Engineer: The target is a SET domain-containing protein from Bacteroidota: MLSLPHLYVAPSDLGGRGVFTARSIPPETIIELAPVILLSAEDRVIIHETHLHDYYFQWDGNRAAIALGLGSIYNHANQANAAFKLDYEFKQIRFAAVCEISAGSEITVDYRLGAPDMKLWFTDES

The starting nanobody, numbered sequentially along its chain, is: QVQLQESGGGLVQPGGSLRLSCAASGTSFRLRSMGWYRQAPGKERELVASITYKSVILYAESVEGRFTISRDNVKNTLYLQMNSLKPEDTAMYYCRDRNTGSWGQGTQVTVSS

The predicted pose of the binder on its target:
Amino acid sequence: MLSLPHLYVAPSDLGGRGVFTARSIPPETIIELAPVILLSAEDRVIIHETHLHDYYFQWDGNRAAIALGLGSIYNHANQANAAFKLDYEFKQIRFAAVCEISAGSEITVDYRLGAPDMKLWFTDES
Amino acid sequence: QVQLQESGGGLVQPGGSLRLSCAASGTSFRLRSMGWYRQAPGKERELVASITYKSVILYAESVEGRFTISRDNVKNTLYLQMNSLKPEDTAMYYCRDRNTGSWGQGTQVTVSS
């Protein structure tokens, strides 16, 4: 697990809590390598009916992943300043800056990667 | 408060198609957890399809491969494309904002020859 030392959780103008940085973060900096708890496809269906439906990531094989560290707390923005990537081999989610993130700013990602034109039923029909 | 209004229901023959829409108003909606539910006479309301905040989609097994959920974040609208409709799909269809628990008023879908 890797995480920048100046990350903190605070109330977000985007709703609920969000992840913020106390120091500026240069572009392409790794913000966090968040390990995940993997859940089976069967368990994914179950947690989908709980409050966890807003927090889990889709994993391979119709599985679900719960990110540890701060990985489940990052909020969405359409013009996000960070991006995430699923690392199936090391069972982690990599968060990295896509632009400079000013001190005091919320770190955001774009969750629209599963947008309406994504063809989930040919890959995930669970 | 989020207000939800369904439309697009109607009478259709088996094998036909319908597209349901759910317009959200009252707040600016972006990437909320939303779902389509249905209730047939004498049955409990059941989940048909849902899309999460992180854009993860889940379908009921009974509609797999026939129905497609989608959303348009610009129009704040949720859709359900229903293809290959069967008589057992006959139900009142409801849109739900899963974050607030709000329901729409429903739109009737009737599949009958």
């Amino acid at each position: 697990m890797l995480s920048l030392p100046h990350l903190y959780v605070a109330p977000s103008d985007l709703g609920g809590r969000g992840v913020f940085t106390a120091r500026s973060i240069p572009p392409e900096t790794i913000i966090e390598l968040a390990p995940v708890i993997l859940l089976s496809a069967e368990d994914r269906v179950i947690i989908h009916e709980t409050h966890l439906h807003d927090y889990y990531f889709q994993w391979d094989g119709n599985r679900a992943a719960i990110a540890l560290g701060l990985g489940s707390i990052y909020n969405h923005a359409n013009q996000a300043n960070a991006a995430f990537k699923l690392d199936y081999e090391f069972k982690q989610i990599r968060f990295a800056a896509v632009c400079e993130i000013s001190a005091g700013s919320e770190i955001t990602v774009d969750y629209r990667l599963g947008a309406p034109d994504m063809k989930l039923w040919f890959t995930d029909e669970s | 408060q989020v207000q939800l209004q369904e439309s697009g229901g109607g009478l259709v023959q088996p094998g036909g198609s319908l597209r349901l829409s759910c317009a959200a108003s009252g707040t600016s909606f972006r990437l909320r957890s939303m779902g389509w539910y249905r209730q047939a006479p004498g049955k409990e309301r059941e989940l048909v399809a849902s899309i999460t905040y992180k854009s993860v989609i889940l379908y009921a097994e009974s509609v797999e491969g026939r129905f497609t959920i989608s959303r348009d974040n610009v129009k704040n609208t949720l859709y359900l494309q229903m293809n290959s409709l069967k008589p057992e799909d006959t139900a009142m269809y409801y849109c739900r904002d899963r974050n607030t628990g709000s329901w729409g008023q429903g739109t009737q879908v009737t599949v009958s020859s």

Analyst: Every structure and binding effect here is a computer prediction, not a measurement.

Engineer: What does p.Phe29Gly + p.Arg30Lys do in CDR1?

Analyst: The pair is predicted to boost binding and becomes the best design so far. Neither old residue held a steady contact, nor does Gly29, but Lys30 grazes the target's Leu14, Gly15 and His76. As the nanobody shifts, its Arg32 and Lys54 gain hydrogen bonds to the backbones of target Leu14 and Ser72 respectively, while its Leu31 loses its packing. The repositioning may explain the gain.

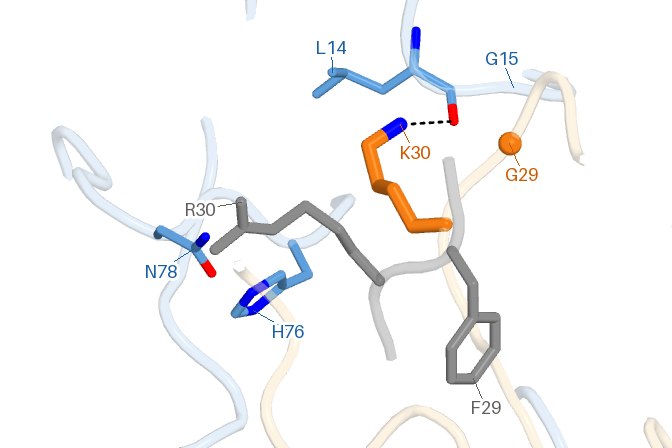
Edits p.Phe29Gly + p.Arg30Lys near target Leu14, Gly15 and His76, with old side chains gray, new ones orange and target residues blue. Only one of the repeated predictions is pictured each time, with dashes for its possible hydrogen bonds; some don't hold up in repeat predictions, and the text doesn't count them.

Engineer: Building on that, what about p.Arg32Asn + p.Tyr53Leu + p.Arg98Gln, one in each CDR?

Analyst: It ranks lower. Asn32 drops the bond to target Leu14. Leu53 still rests against target Asp54 and Tyr111, but lacks tyrosine's hydroxyl and its hydrogen bond to the His76 backbone. Neutral Gln98 gives up the salt bridge to target Glu49. These losses can't be separated.

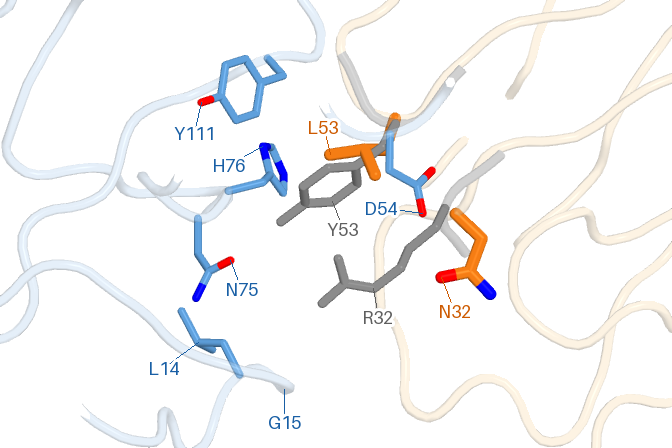
Edits p.Arg32Asn + p.Tyr53Leu beside target Leu14, Asp54, His76 and Tyr111.

Engineer: And p.Ser33Asp + p.Lys54Asp + p.Asn99Gly?

Analyst: They are predicted to diminish binding sharply, leaving no reliable placement. The binder's Ser33 and Asn99 both hydrogen-bonded to target Asp54, which an aspartate at 33 could repel. In CDR2, Lys54 lay against target Tyr55, Phe57 and Tyr111 while donating hydrogen bonds to the backbone, a role a short acid probably can't fill.

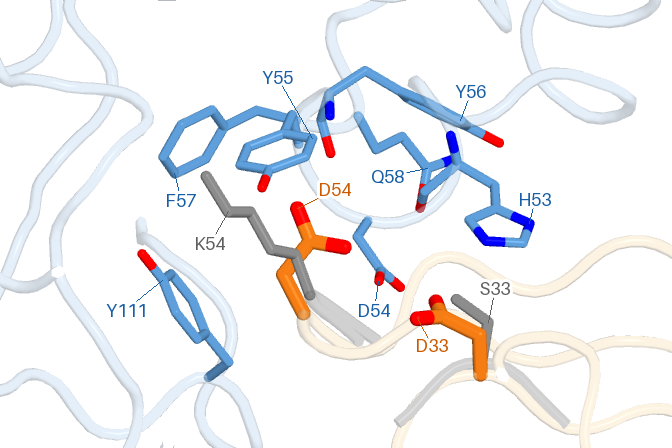
Edits p.Ser33Asp + p.Lys54Asp laid onto the earlier pose, near target Asp54, Tyr55, Phe57 and Tyr111.

Engineer: How does p.Ser50Arg + p.Tyr53Asp + p.Arg98Gln fare?

Analyst: Far lower in rank, with no dependable pose. Ser50, in CDR2, hydrogen-bonded to target His48, where arginine may be too bulky. The edit at 53 could also bring negative charge against the target's Asp54.

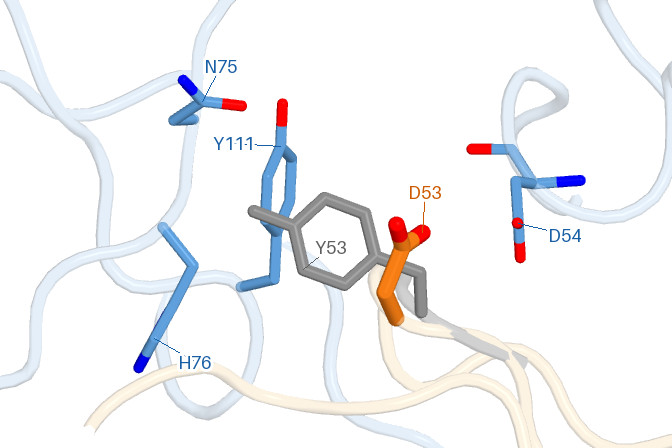
Edit p.Tyr53Asp beside target Asp54, His76 and Tyr111.

Engineer: What about two amides in CDR2, p.Tyr53Asn + p.Lys54Gln?

Analyst: Predicted binding is greatly diminished, and the complex is unresolved. Both old side chains packed against target Tyr111. Amides can hydrogen-bond, but these are shorter and lack both the ring and the positive charge.

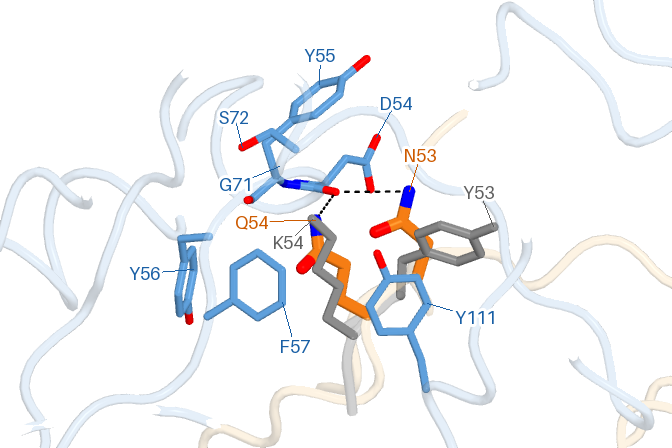
Edits p.Tyr53Asn + p.Lys54Gln near target Asp54, Tyr55, Ser72 and Tyr111.

Engineer: What happens with p.Tyr53Gly alone?

Analyst: It ranks about the same and isn't kept. The ring's contacts with target Asp54, His76 and Tyr111 vanish, but the pose adjusts and the glycine backbone hydrogen-bonds to Asp54. Despite its many contacts, the tyrosine appears dispensable in this setting.

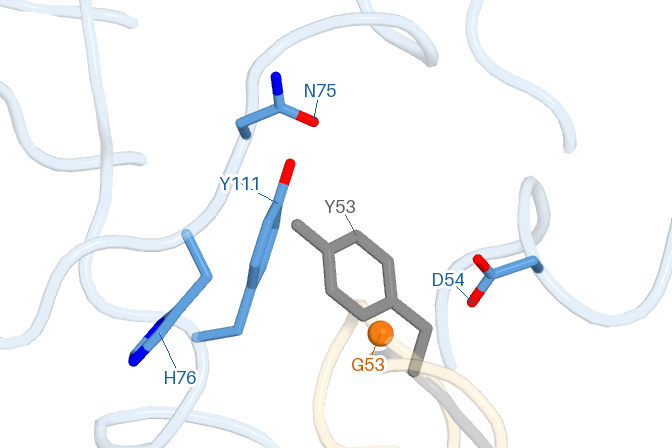
Edit p.Tyr53Gly beside target Asp54, His76 and Tyr111.

Engineer: And p.Ser50Lys?

Analyst: That is predicted to diminish binding. Lysine leans on target His48 instead of hydrogen-bonding to it, and the binder's Arg98 loses its bond to that histidine's backbone. New backbone pairing between binder Tyr59 and target Leu120 and Phe122 doesn't compensate. A small polar residue seems to fit better.

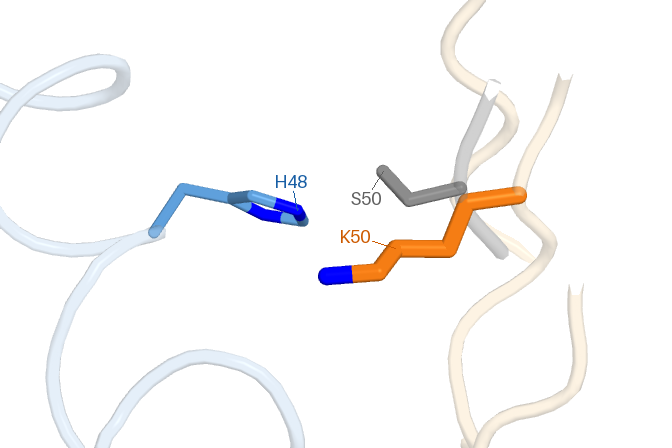
Edit p.Ser50Lys next to target His48.

Engineer: What does p.Lys54Tyr do?

Analyst: By itself it ranks far lower, and no credible pose remains. Lysine's slender chain packed among the target's aromatics while its amine bonded to the backbones of Tyr55 and Ser72. A rigid, neutral ring probably can't do both.

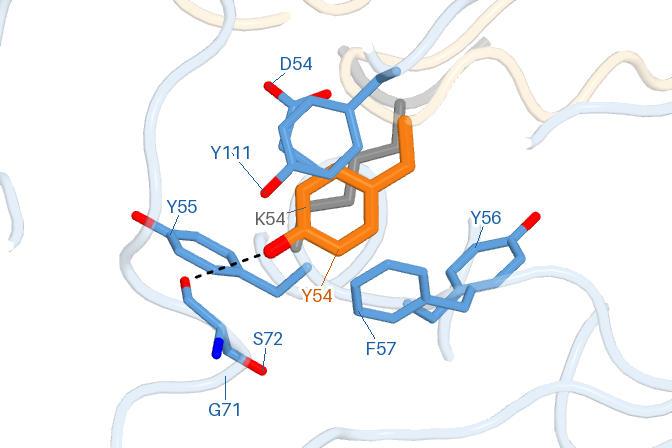
Edit p.Lys54Tyr among target Tyr55, Phe57, Ser72 and Tyr111.

Engineer: In CDR3, what about p.Arg98Leu?

Analyst: This one ranks higher and becomes the best design so far. Arginine's salt bridge to target Glu49 and bond to the His48 backbone give way to leucine packing against target His53. The binder's Leu58 also gains contact with target Arg44. Exposed salt bridges compete with water, so covering a ring with a nonpolar side chain may be worth more.

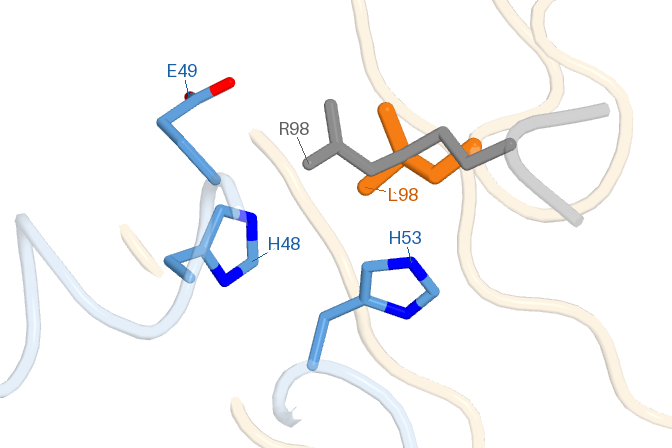
Edit p.Arg98Leu near target His48, Glu49 and His53.

Engineer: With Leu98 in place, how does p.Leu31Lys + p.Thr52Ile do?

Analyst: The prediction is much diminished binding, without a settled pose. Leu31 had no lasting contact, while Thr52, in CDR2, sat against target Tyr56. Isoleucine might crowd that spot, or lysine might be repelled by target Arg112.

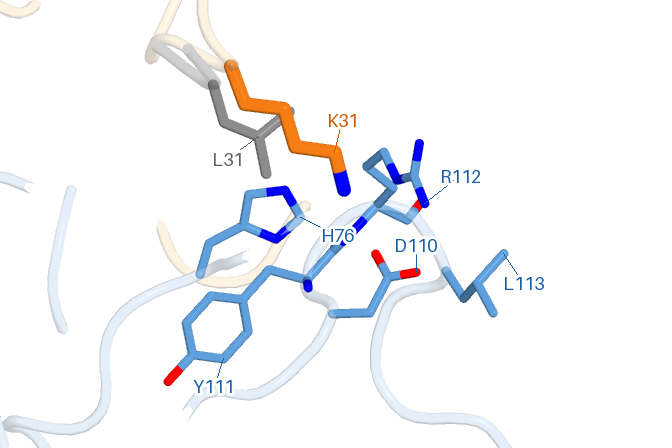
Edit p.Leu31Lys laid onto the earlier pose, near target His76, Tyr111 and Arg112.

Engineer: And p.Tyr53Phe + p.Leu58Phe + p.Leu98Ser?

Analyst: The trio ranks much lower. Phe53 loses contact with target His76. In CDR2, Leu58 nestled against the target's helical Arg44 and His48, whereas phenylalanine only brushes Arg44. Ser98 still meets target His53, though with less nonpolar surface. Poorer packing overall is a plausible cause.

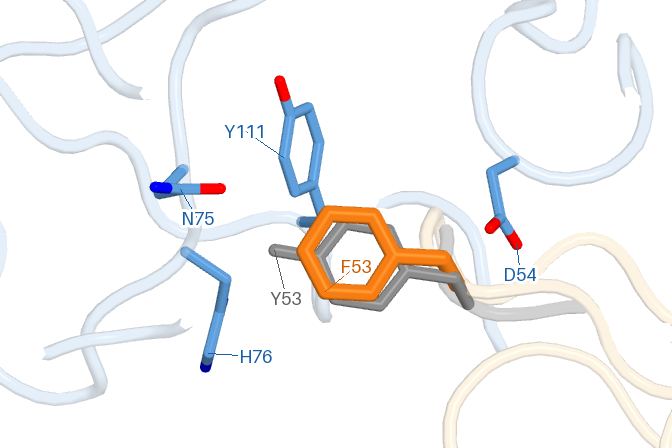
Edit p.Tyr53Phe beside target Asp54, His76 and Tyr111.

Engineer: What comes of p.Lys30Thr + p.Tyr53Pro + p.Leu98Met?

Analyst: It is predicted to diminish binding greatly. Thr30 gains hydrogen bonds to the backbone of target Leu14 and Gly15, but Pro53 retains only target Asp54, and Met98 merely skims His48 and His53. In the shifted pose, binder Lys54 loses its bond to target Tyr55. Proline may distort CDR2 in a way glycine doesn't.

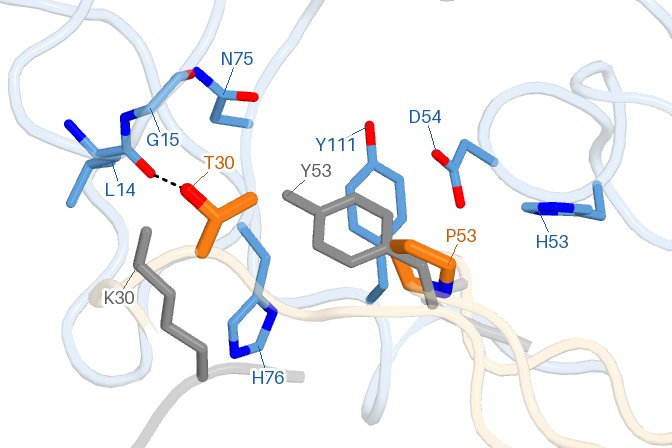
Edits p.Lys30Thr + p.Tyr53Pro near target Leu14, Gly15, Asp54 and Tyr111.

Engineer: How about p.Lys30Trp + p.Lys54Ile + p.Leu58Pro?

Analyst: That ranks far lower, with no trustworthy arrangement. Isoleucine has no amine for the target's Tyr55 backbone, consistent with the other replacements of Lys54. The bulky tryptophan, or proline displacing Leu58 from the target's helix, could also contribute.

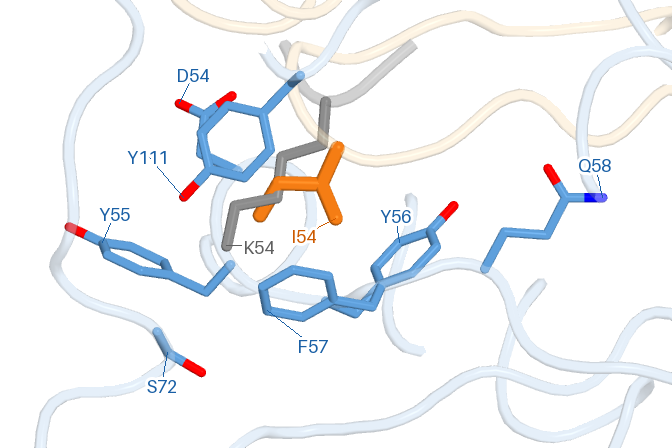
Edit p.Lys54Ile among target Tyr55, Phe57 and Tyr111.

Engineer: What about p.Ser33Leu + p.Ile57Leu?

Analyst: Together they are predicted to diminish binding. Leu33 touches target His48 and His53 but can't make serine's hydrogen bonds to His53 and Asp54. CDR2 position 57 swaps a faint contact with target Arg44 for one with Lys119. The binder shifts, and its Ser50 and Leu98 lose their interactions with the histidines, which suggests crowding.

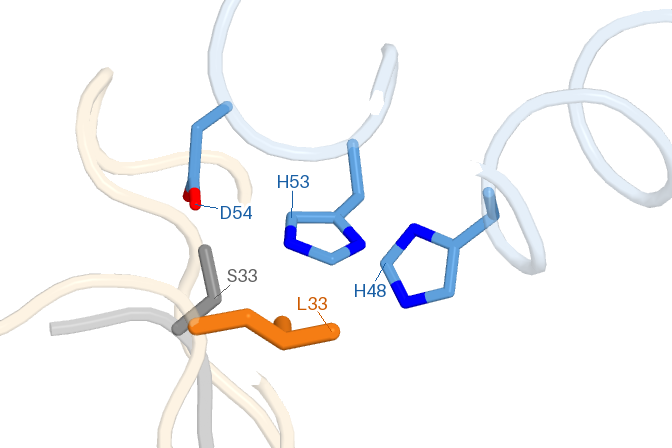
Edit p.Ser33Leu beside target His48, His53 and Asp54.

Engineer: And p.Leu31Gly + p.Thr52Asp?

Analyst: Its rank is far lower, and its position on the target is uncertain. Aspartate replaces the threonine that lay against target Tyr56, and may be costly to bury there. Both edits at 52 came with changes at 31, so that remains an inference.

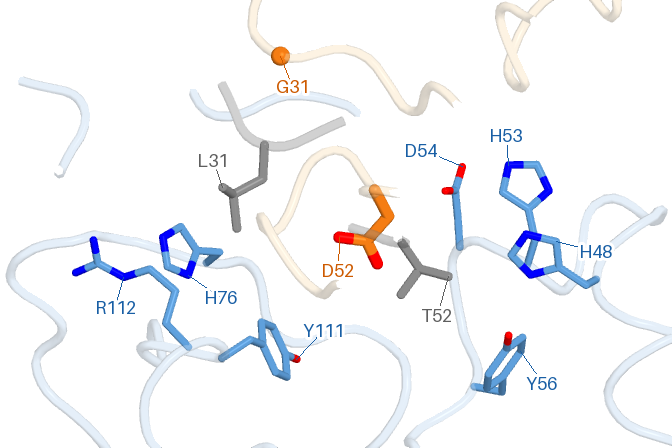
Edits p.Leu31Gly + p.Thr52Asp near target Asp54, Tyr56, His76 and Arg112.

Engineer: What does p.Leu31Lys + p.Ser33Ala do?

Analyst: It is predicted to diminish binding strongly. Lys31 reaches target His76 but sits close to the like-charged Arg112. Ala33 keeps the packing on target His53 without serine's hydrogen bonds, and binder Ser55 loses its bond to the target's Tyr111 backbone. New interactions with target Glu49 don't make up the difference.

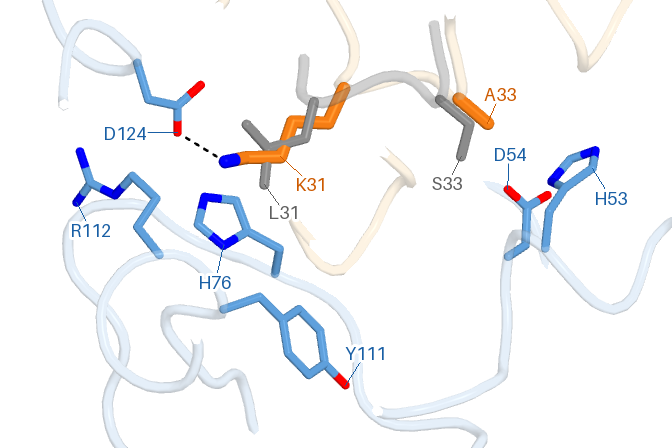
Edits p.Leu31Lys + p.Ser33Ala near target His53, Asp54, His76 and Arg112.

Engineer: How does p.Leu31Thr + p.Ser33Thr + p.Val56Ala fare?

Analyst: The set is predicted to boost binding, making it the best design so far. Thr33 keeps a hydroxyl bonded to target His53 and Asp54, and neutral Thr31 lightly touches His76. In CDR2, Ala56 stays against target Tyr56 and Gln58 but leaves Phe57. Its smaller size may let the loop settle closer, since the backbone of binder Ile57 now hydrogen-bonds to target Arg44 and Gln58. Framework Tyr37 also bonds to target Glu49. No single edit can take the credit.

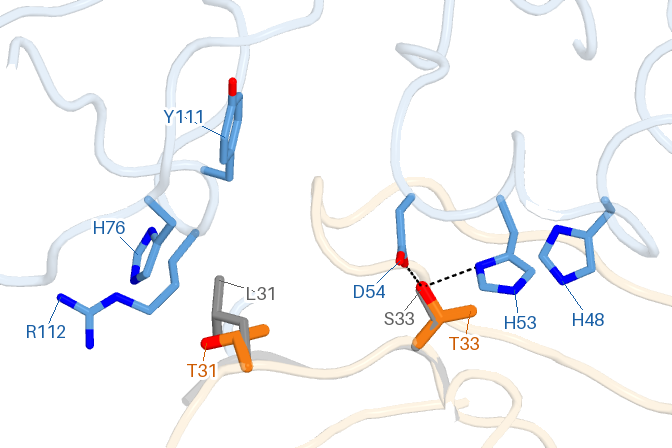
Edits p.Leu31Thr + p.Ser33Thr near target His53, Asp54, His76 and Arg112.

Engineer: From there, what about p.Thr33Val + p.Tyr53Phe?

Analyst: The pair ranks much lower. Each side chain keeps roughly its shape but loses a hydroxyl. Val33 no longer hydrogen-bonds to target His53 and Asp54, nor Phe53 to the His76 backbone. Polar partners are probably left unsatisfied, though either edit could dominate.

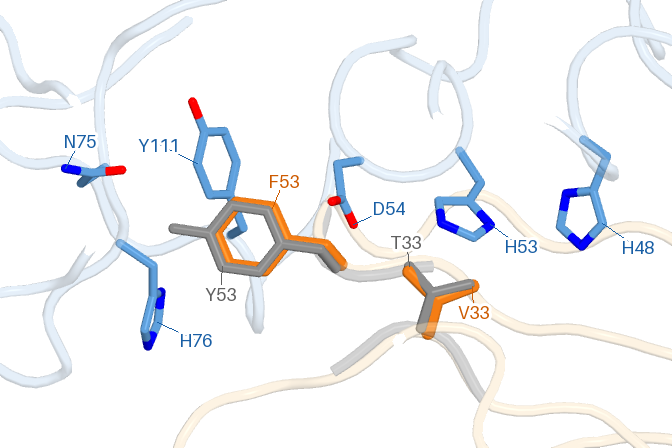
Edits p.Thr33Val + p.Tyr53Phe beside target His53, Asp54, His76 and Tyr111.

Engineer: Which design is best overall?

Analyst: The one carrying p.Phe29Gly + p.Arg30Lys + p.Leu31Thr + p.Ser33Thr + p.Val56Ala + p.Arg98Leu. It ranks far higher than the start, with a confidently predicted interface: QVQLQESGGGLVQPGGSLRLSCAASGTSGKTRTMGWYRQAPGKERELVASITYKSAILYAESVEGRFTISRDNVKNTLYLQMNSLKPEDTAMYYCRDLNTGSWGQGTQVTVSS

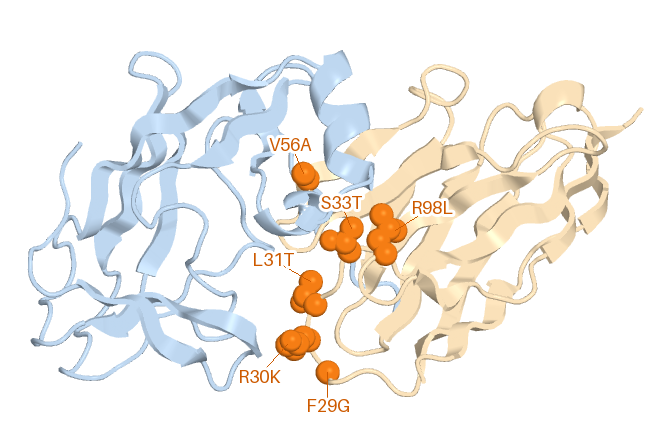
The final complex, with the target pale blue, the binder pale orange and side chains that differ from the start as orange spheres.

Engineer: So what does this target want from a binder?

Analyst: The predictions favor a CDR2 anchored by Lys54, packed among the target's aromatics and bonded to its backbone. Around it, they favor keeping Ser50 at target His48, Thr52 and a small residue at 56 against target Tyr56, and Leu58 on the helix. Tyr53 fits well, although glycine was tolerated.

Beyond CDR2, they favor a small hydroxyl side chain at 33 for the target's His53 and Asp54, and leucine at 98 against that histidine. Binder Asn99 also bonds to Asp54, while Tyr37 and Arg96 engage target Glu49.

They disfavor replacing Lys54 or putting a long, basic side chain at 50. Combined edits also suggest avoiding acids near target Asp54, positive charge at 31 beside target Arg112, and loss of the hydroxyl at 33.